The target is a toxin-antitoxin system YwqK family antitoxin from Myxococcota.

Target sequence: MPIALRIDVLASLVAAASLSAACAGDPPPPPVAASPTAAKEGAPPEENHWGPQSPQPKWFEEKVPCPEGAKLVGQLPPKGNVVECVDPMGHPNGLSSVWFPNGHEGTMTEYKNGTRHGRWMHWLHNHVLVEGTFKEGRRDGDWKYWFDDVTGFDLDARYNRAYNQNNYVVEHYNNGLLVKTTHFKDGKPVD

Starting binder: MLKRGKSKEFWKMVDQQAGPEEAFFMALEWFAEDLKELKKEGKGLDPEEAFKAFLELFNEVLKYRGDDEEFDEDKMKKVFMKVYKRL

Predicted structure:
């Protein structure tokens, strides 16, 4: 069982292109821009603070939620757990959101012609755990990870104080290859 | 794991995960919801039984995804027990 699969096993298996959502009035990506600068002013420390408590963009409520040739299918919680854009063959093309059974935020994935391409976000307990971008099925650009001791993921021992949304790791990927890792504490790089 | 009737949505979310570590936490969250429901029905599992059932589920998740990643069982158990205590 090769250790190499841990580094980016999914990107190595997928080569098909994905299409970014071209929906008019797409929610801006403020969660990404707001996360590093969002102050937790007045909020007490809590033992399970992951990333910011930022709900996903309500892309499915936009006037044009899906790219041309795709249509919105599925239902929001509590009536369903999946809402996504699909082409006439039923392949994902545009955004896809899946929720946990209790209605908590799950995963938002952007597809182009059946392949992950564009935004990707995953939540745990309604806090952002991971966000990043795929390009043709591979991790690309900055990938931001919020961890705490509850997750069992090891941050560098110097920075294992996961009760602050300003403590995170950014991994920079180029076409699926990890190029650089930067650890942040209190919103500032520490390596 | 009980393979609750929401299996289409579960396996869809499994397929969407960026990697096996993300899939681990996603599967754990789904499993924790199953444990909460069992507890409400008076059918709760003790911590060791619950962890064994979770490992069986997670092994299925890794096989479904085609991941060859080996996870440290002691680390997984530590994380699992933190979640279990909060149920």
């Amino acid at each position: 069982m090769p250790i190499a699969l841990r580094i980016d096993v999914l990107a190595s298996l997928v080569a098909a292109a994905s299409l970014s959502a071209a929906c008019a009035g797409d929610p801006p990506p403020p969660p990404v821009a707001a996360s590093p600068t969002a102050a937790k002013e007045g909020a007490p420390p809590e033992e399970n603070h992951w990333g910011p408590q930022s709900p996903q963009p309500k892309w499915f409520e936009e006037k044009v939620p899906c790219p041309e040739g795709a249509k919105l299918v599925g239902q929001l919680p509590p009536k369903g757990n999946v809402v996504e854009c699909v082409d006439p063959m039923g392949h994902p093309n545009g955004l896809s959101s899946v929720w946990f059974p209790n209605g908590h935020e799950g995963t938002m994935t952007e597809y182009k012609n059946g392949t992950r391409h564009g935004r990707w976000m995953h939540w745990l307990h309604n806090h952002v755990l991971v966000e990043g971008t795929f390009k043709e099925g591979r991790r690309d650009g900055d990938w931001k990870y919020w961890f705490d001791d509850v997750t069992g993921f090891d941050l560098d021992a110097r920075y294992n104080r996961a009760y602050n949304q300003n403590n995170y790791v950014v991994e920079h990927y180029n076409n699926g290859l990890l190029v650089k890792t930067t650890h942040f504490k209190d919103g500032k790089p520490v390596d | 794991m009980l393979k609750r009737g929401k299996s289409k949505e579960f396996w869809k979310m499994v397929d969407q995960q960026a990697g096996p570590e993300e899939a681990f936490f996603m599967a754990l969250e789904w499993f924790a919801e199953d444990l909460k429901e069992l507890k409400k029905e008076g059918k709760g599992l003790d911590p060791e039984e619950a962890f064994k059932a979770f490992l069986e589920l997670f092994n299925e998740v890794l096989k479904y995804r085609g991941d060859d990643e080996e996870f440290d069982e002691d680390k997984m158990k530590k994380v699992f027990m933190k979640v279990y205590k909060r149920l």

All structures and binding outcomes here are computed predictions, not measurements.

Q: Do Q17M and K78R undermine what the starting binder already does well?

A: No, they are predicted to build on it, and both are carried forward. Binder loop residue 17 trades a hydrogen bond to target Thr107 for packing against target Trp120 and His122, rings that plausibly suit methionine's flexible, nonpolar side chain. Position 78 makes no lasting contact either way, so Met17 is the likelier contributor.

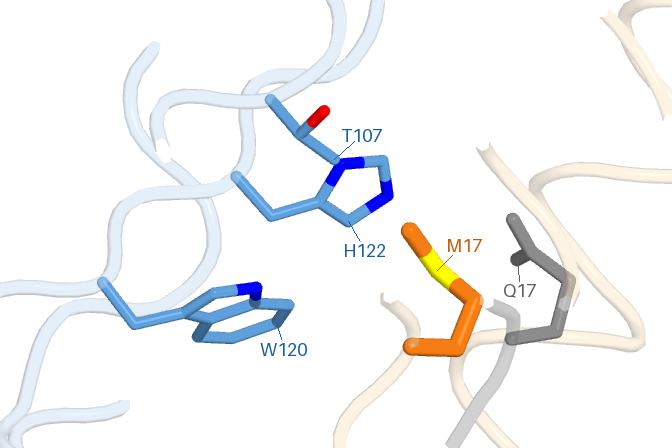
Q17M beside target Thr107, Trp120 and His122, with the old side chain gray, the new one orange and the target blue. Throughout, dashed lines are the polar contacts of just the one model drawn; the text counts only contacts that most of the models share.

Q: Is the M13F, E29Y mutant expected to keep, gain or lose binding?

A: It is likely to lose binding. In the binder's first helix, Phe13 gains target His122 but leaves target Trp99, while Tyr29 keeps glutamate's partners. Binder Met26 loses His122, suggesting that the rigid Phe13 ring displaces a neighbor.

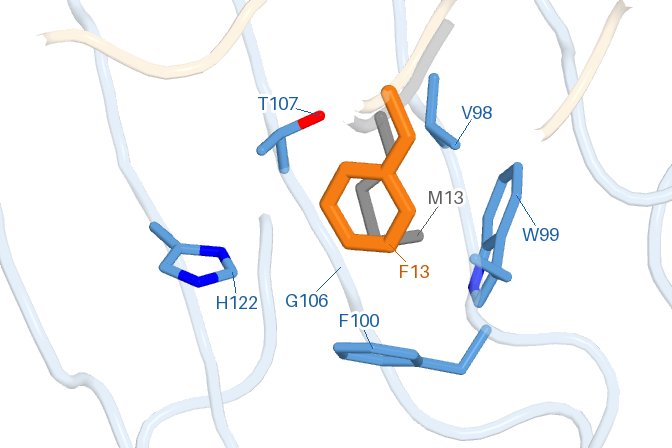
M13F with target Val98, Trp99, Phe100 and His122.

Q: Would you expect M17N and F24L to loosen the binder's hold?

A: Yes, the predicted hold loosens sharply, and no reliable pose emerges. Binder Phe24 had no persistent target contact. Short, polar asparagine probably cannot replace Met17 against the target's rings, though either mutation could be responsible.

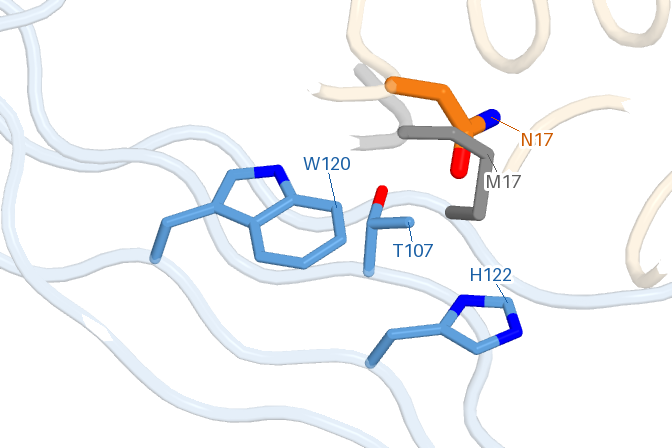
M17N near target Thr107, Trp120 and His122.

Q: So if I introduce F71L, does binding go down?

A: No, predicted binding holds steady, and the mutation is not kept. This binder loop position goes from no stable contact to grazing target Phe153, apparently too little to matter.

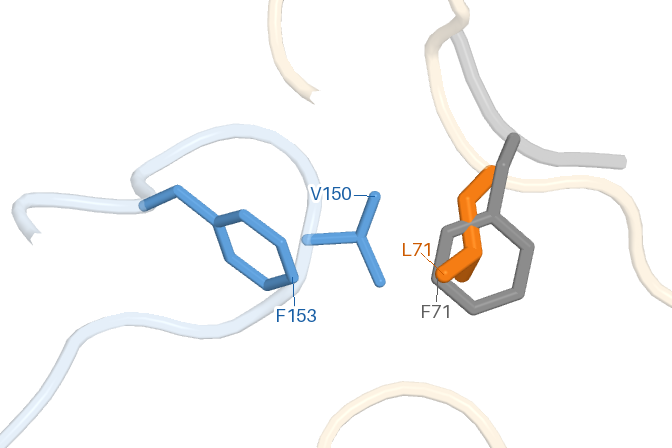
F71L near target Val150 and Phe153, with the old binder overlaid on the new pose.

Q: Would the M17H, D67I mutant be a stronger or weaker candidate?

A: Much weaker, the model suggests. Binder His17 hydrogen-bonds to target His122 but gives up Trp120 and the backbone bond to Arg116. Binder position 67 stays off the interface, so this again points to methionine suiting position 17 better than a polar residue.

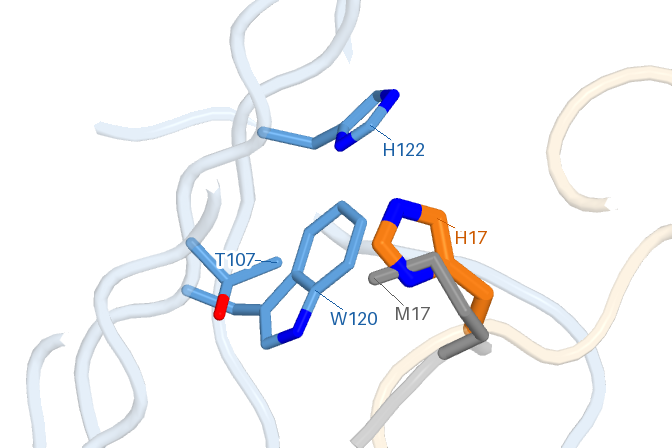
M17H beside target Thr107, Trp120 and His122.

Q: Do E22R and E33D undercut the best design so far?

A: Yes, badly, in the prediction. In the binder's second helix, Arg22 bonds to target Tyr145 but brings positive charge close to target Arg139. The shorter Asp33 loses target Asn102. Repulsion and lost reach may both contribute.

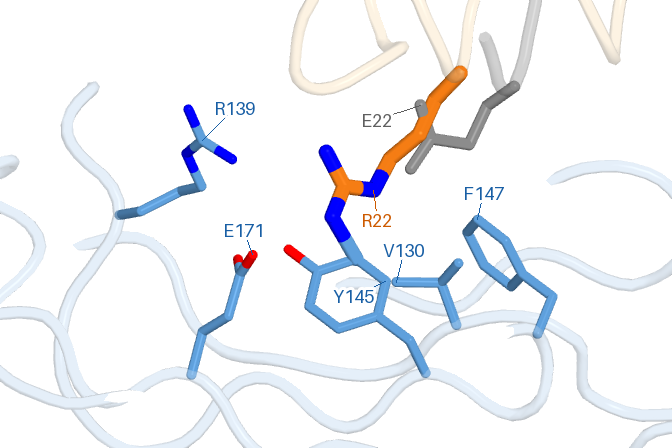
E22R among target Val130, Arg139, Tyr145 and Phe147.

Q: Should E9N with R86Q keep, gain or lose binding?

A: It is likely to keep it, and the pair is not adopted. Binder residue 9 moves from target Asn81 to Val82, while residue 86 lets go of target Pro45. Neither original contact seems essential.

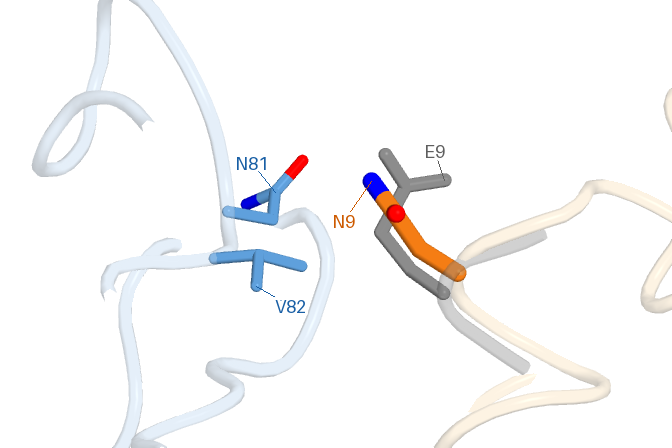
E9N beside target Asn81 and Val82.

Q: Would A18S and E70D loosen the grip?

A: Yes, the modelled grip is far looser. Binder Ser18 retains alanine's contacts with target Trp120, Trp143 and Arg139, and Asp70 only brushes the target. Binder Met17 loses its bond to target Arg116. A hydroxyl may sit poorly between tryptophans, but the contacts do not readily explain so large a drop.

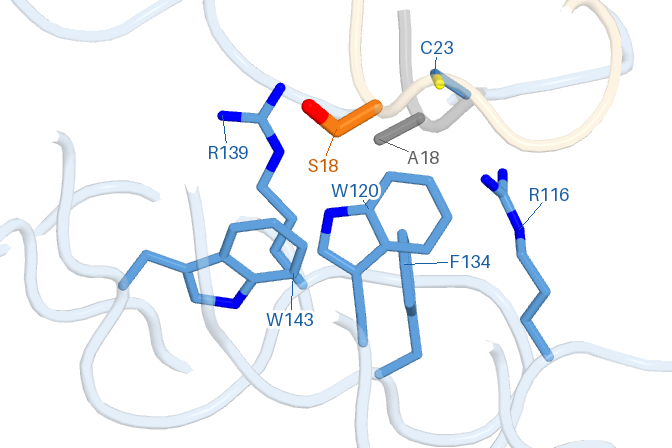
A18S among target Trp120, Phe134, Arg139 and Trp143.

Q: If I introduce E21D and E33K, does binding fall?

A: Yes, predicted binding drops steeply. The shorter Asp21 leaves target Phe153 for Thr151. Binder Lys33 loses glutamate's hydrogen bond to target Asn102 and only skims that loop. Both lose their original packing, so the blame cannot be divided.

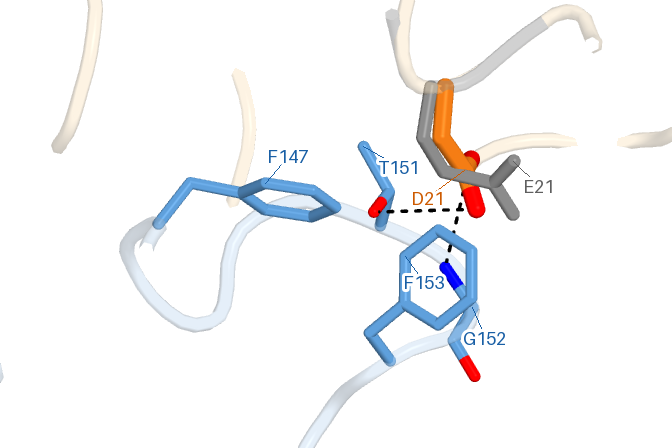
E21D near target Thr151 and Phe153, with the old binder overlaid on the new pose.

Q: Is A18P a stronger or weaker candidate?

A: Stronger, by prediction, and it joins the best design so far. Binder Pro18 loses the backbone bond to target Arg139 but packs against Arg139 and Phe134 as well as Trp120 and Trp143. Its ring probably fills this aromatic pocket better and stiffens the loop. Binder Glu22 also gains a salt bridge to target Arg139 and a hydrogen bond to Tyr145.

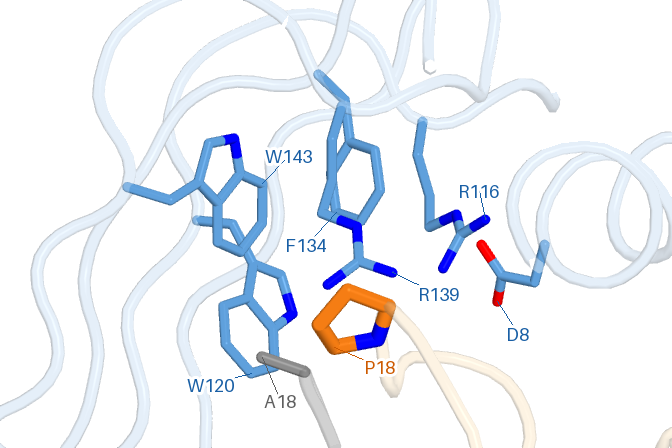
A18P among target Trp120, Phe134, Arg139 and Trp143.

Q: Do R4H and V79A undermine what already works?

A: No, they are predicted to improve on it, and both are kept. Binder His4 rests on target Pro101, which arginine only grazed. In the fourth helix, Ala79 gives up valine's contact with target Phe153. The binder shifts, bringing its Met26 onto target Phe100 and its Glu33 onto Pro101. Better seating on that loop may explain the gain, though neither mutation can be credited alone.

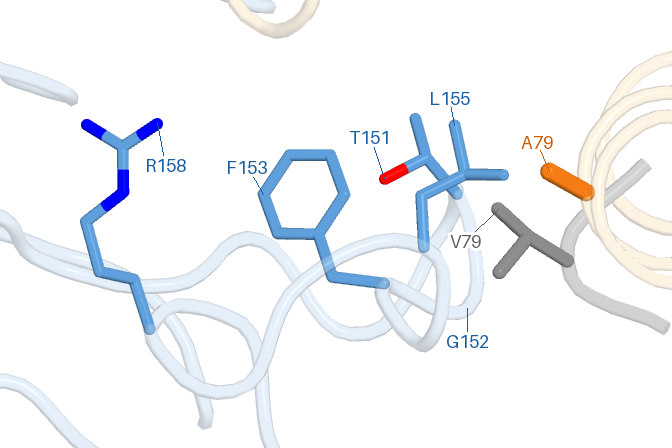
V79A near target Thr151, Gly152 and Phe153.

Q: Are D15N and Q16M expected to keep, gain or lose binding?

A: They are likely to keep it, and are set aside. Binder position 15 still just skims target Arg116. Met16 exchanges glutamine's hydrogen bonds to target Ser96, Thr107 and Tyr111 for packing on Ser96, Val98 and Thr107, while its backbone bonds survive. Nonpolar contact apparently compensates.

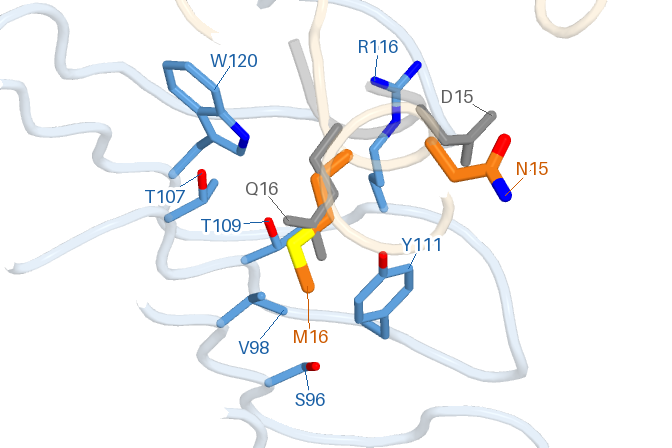
Q16M and D15N with target Ser96, Thr107, Tyr111 and Arg116.

Q: Would you expect P18G and D67E to loosen the hold?

A: Yes, the predicted loss is severe, with no dependable pose. Binder Asp67 was not engaging the target. Glycine removes the ring that filled the aromatic pocket and frees the backbone, making P18G the likelier cause.

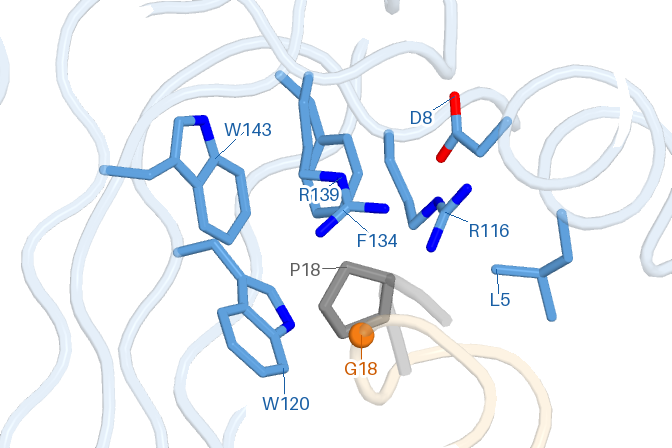
P18G near target Trp120, Phe134 and Trp143, with the mutant overlaid on the earlier pose.

Q: So with R78A, does binding go down?

A: No, it is predicted to stay level, and Arg78 remains. By now this binder arginine forms a salt bridge with target Asp154. Alanine removes it at no evident cost, perhaps because water competes for such charges.

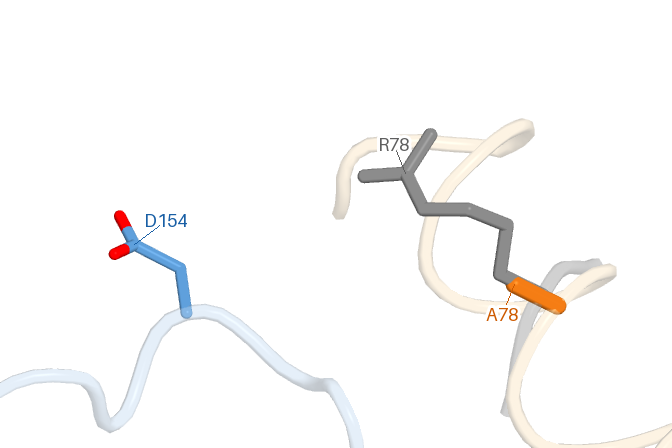
R78A beside target Asp154.

Q: Would A79R make a stronger or weaker candidate?

A: Neither; it is modelled as equivalent, and Ala79 stays. Alanine lightly touched target Thr151 and Gly152, whereas arginine reaches Phe153, and binder Lys82 pairs with target Asp149. Extra contacts here seem to add little.

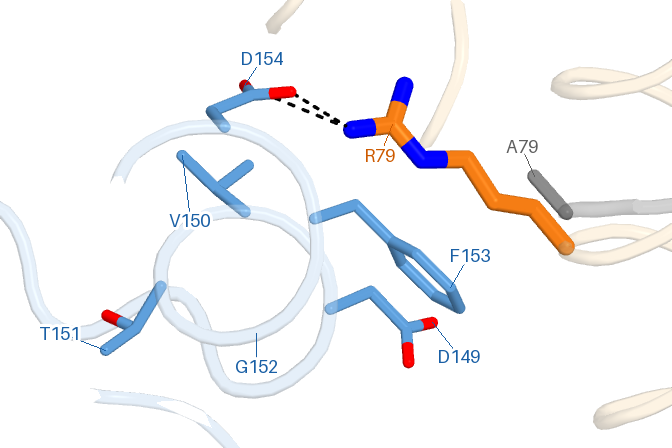
A79R near target Asp149, Thr151, Gly152 and Phe153.

Q: Do M13Q and F71L undermine the best design so far?

A: No, they are predicted to keep pace, without replacing it. Binder Gln13 keeps target Val98, loses Phe100 and Gly106, and hydrogen-bonds to Thr107, which binder Gln16 releases. Leu71 swaps target Leu155 for Ile7. The exchanges appear to balance.

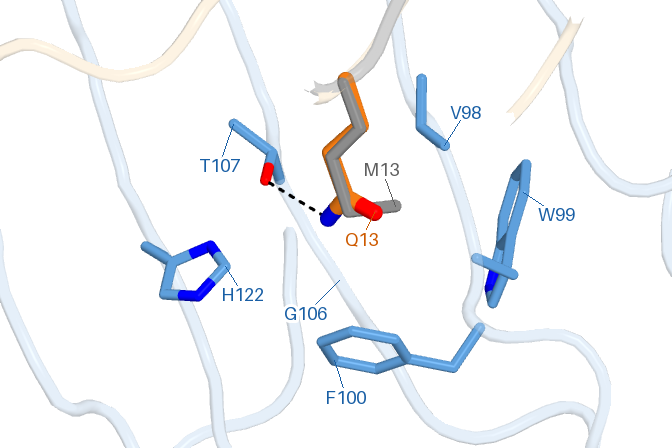
M13Q among target Val98, Phe100, Gly106 and Thr107.

Q: Should the M26Y, E29L mutant keep, gain or lose binding?

A: It is likely to lose a great deal. Binder Tyr26 keeps methionine's partners, target Phe100 and His122, and adds a hydrogen bond to His122. Leu29 loses target Leu124 and glutamate's bond to His125, and binder Glu33 loses its bond to target Asn102. Tyrosine's bulk, the missing carboxylate or both may unseat the helix.

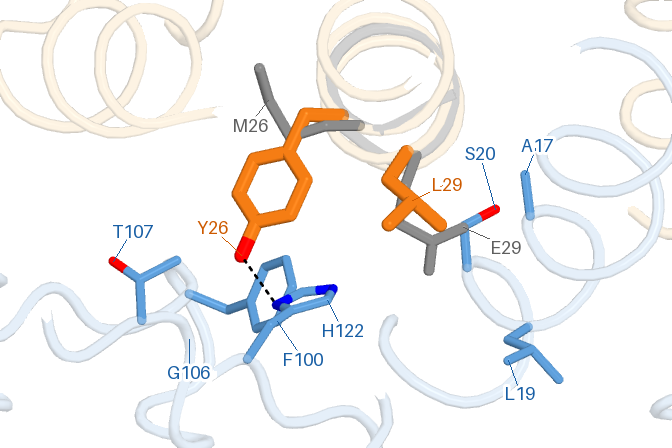
E29L and M26Y near target Phe100 and His122, with the old binder overlaid on the new pose.

Q: Would E33M loosen the binder's hold?

A: No, the predicted hold is unchanged, and Glu33 stays. Methionine loses the hydrogen bond to target Asn102 but packs along Phe100, Pro101 and Asn102. That bond therefore looks replaceable, provided the side chain still lies against this loop.

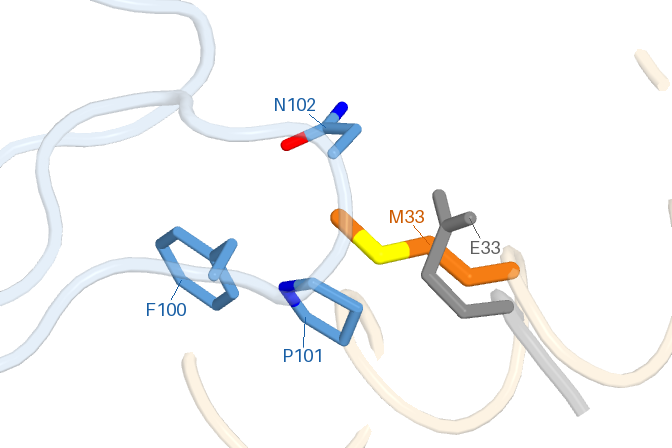
E33M against target Phe100, Pro101 and Asn102.

The best design overall carries R4H, Q17M, A18P, K78R and V79A. It is predicted to bind far better than the start, with a confidently modelled interface.

Final binder: MLKHGKSKEFWKMVDQMPGPEEAFFMALEWFAEDLKELKKEGKGLDPEEAFKAFLELFNEVLKYRGDDEEFDEDKMKRAFMKVYKRL

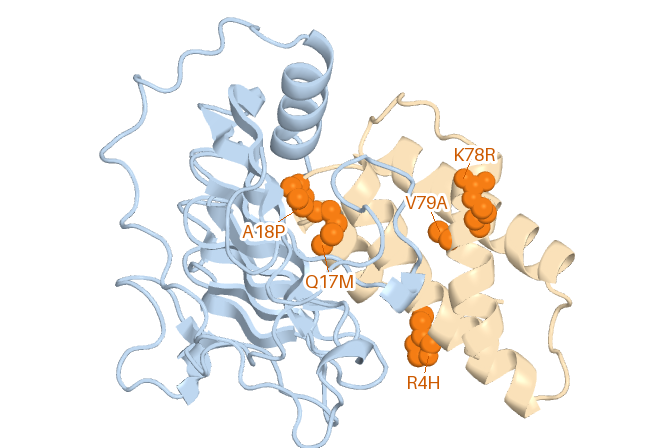
The final complex, target pale blue and binder pale orange, with side chains that differ from the start as orange spheres.

The predictions most clearly favor a nonpolar binder loop against the target's aromatic residues: Met17 on target Trp120 and His122, and Pro18 among target Trp120, Phe134 and Trp143. They also favor acidic binder Glu22 facing target Arg139 and Arg158.

Around target Phe100, the favored design uses flexible binder Met13 and Met26, with Glu29 bonding to target His125 and His4 and Trp30 on target Pro101. Binder position 33 accepts glutamate or methionine. Positions 13 and 16 tolerate glutamine or methionine in the pairs tried, and 78 and 79 accept alanine or arginine.

The predictions argue against polar residues at binder position 17, serine or glycine at 18, positive charge at 22 and aromatic rings at 13 or 26. They also disfavor aspartate at 21, tyrosine or leucine at 29, and aspartate or lysine at 33. Each of these warnings comes from a double mutant, so they are less certain than the gain from Pro18, which was tried alone.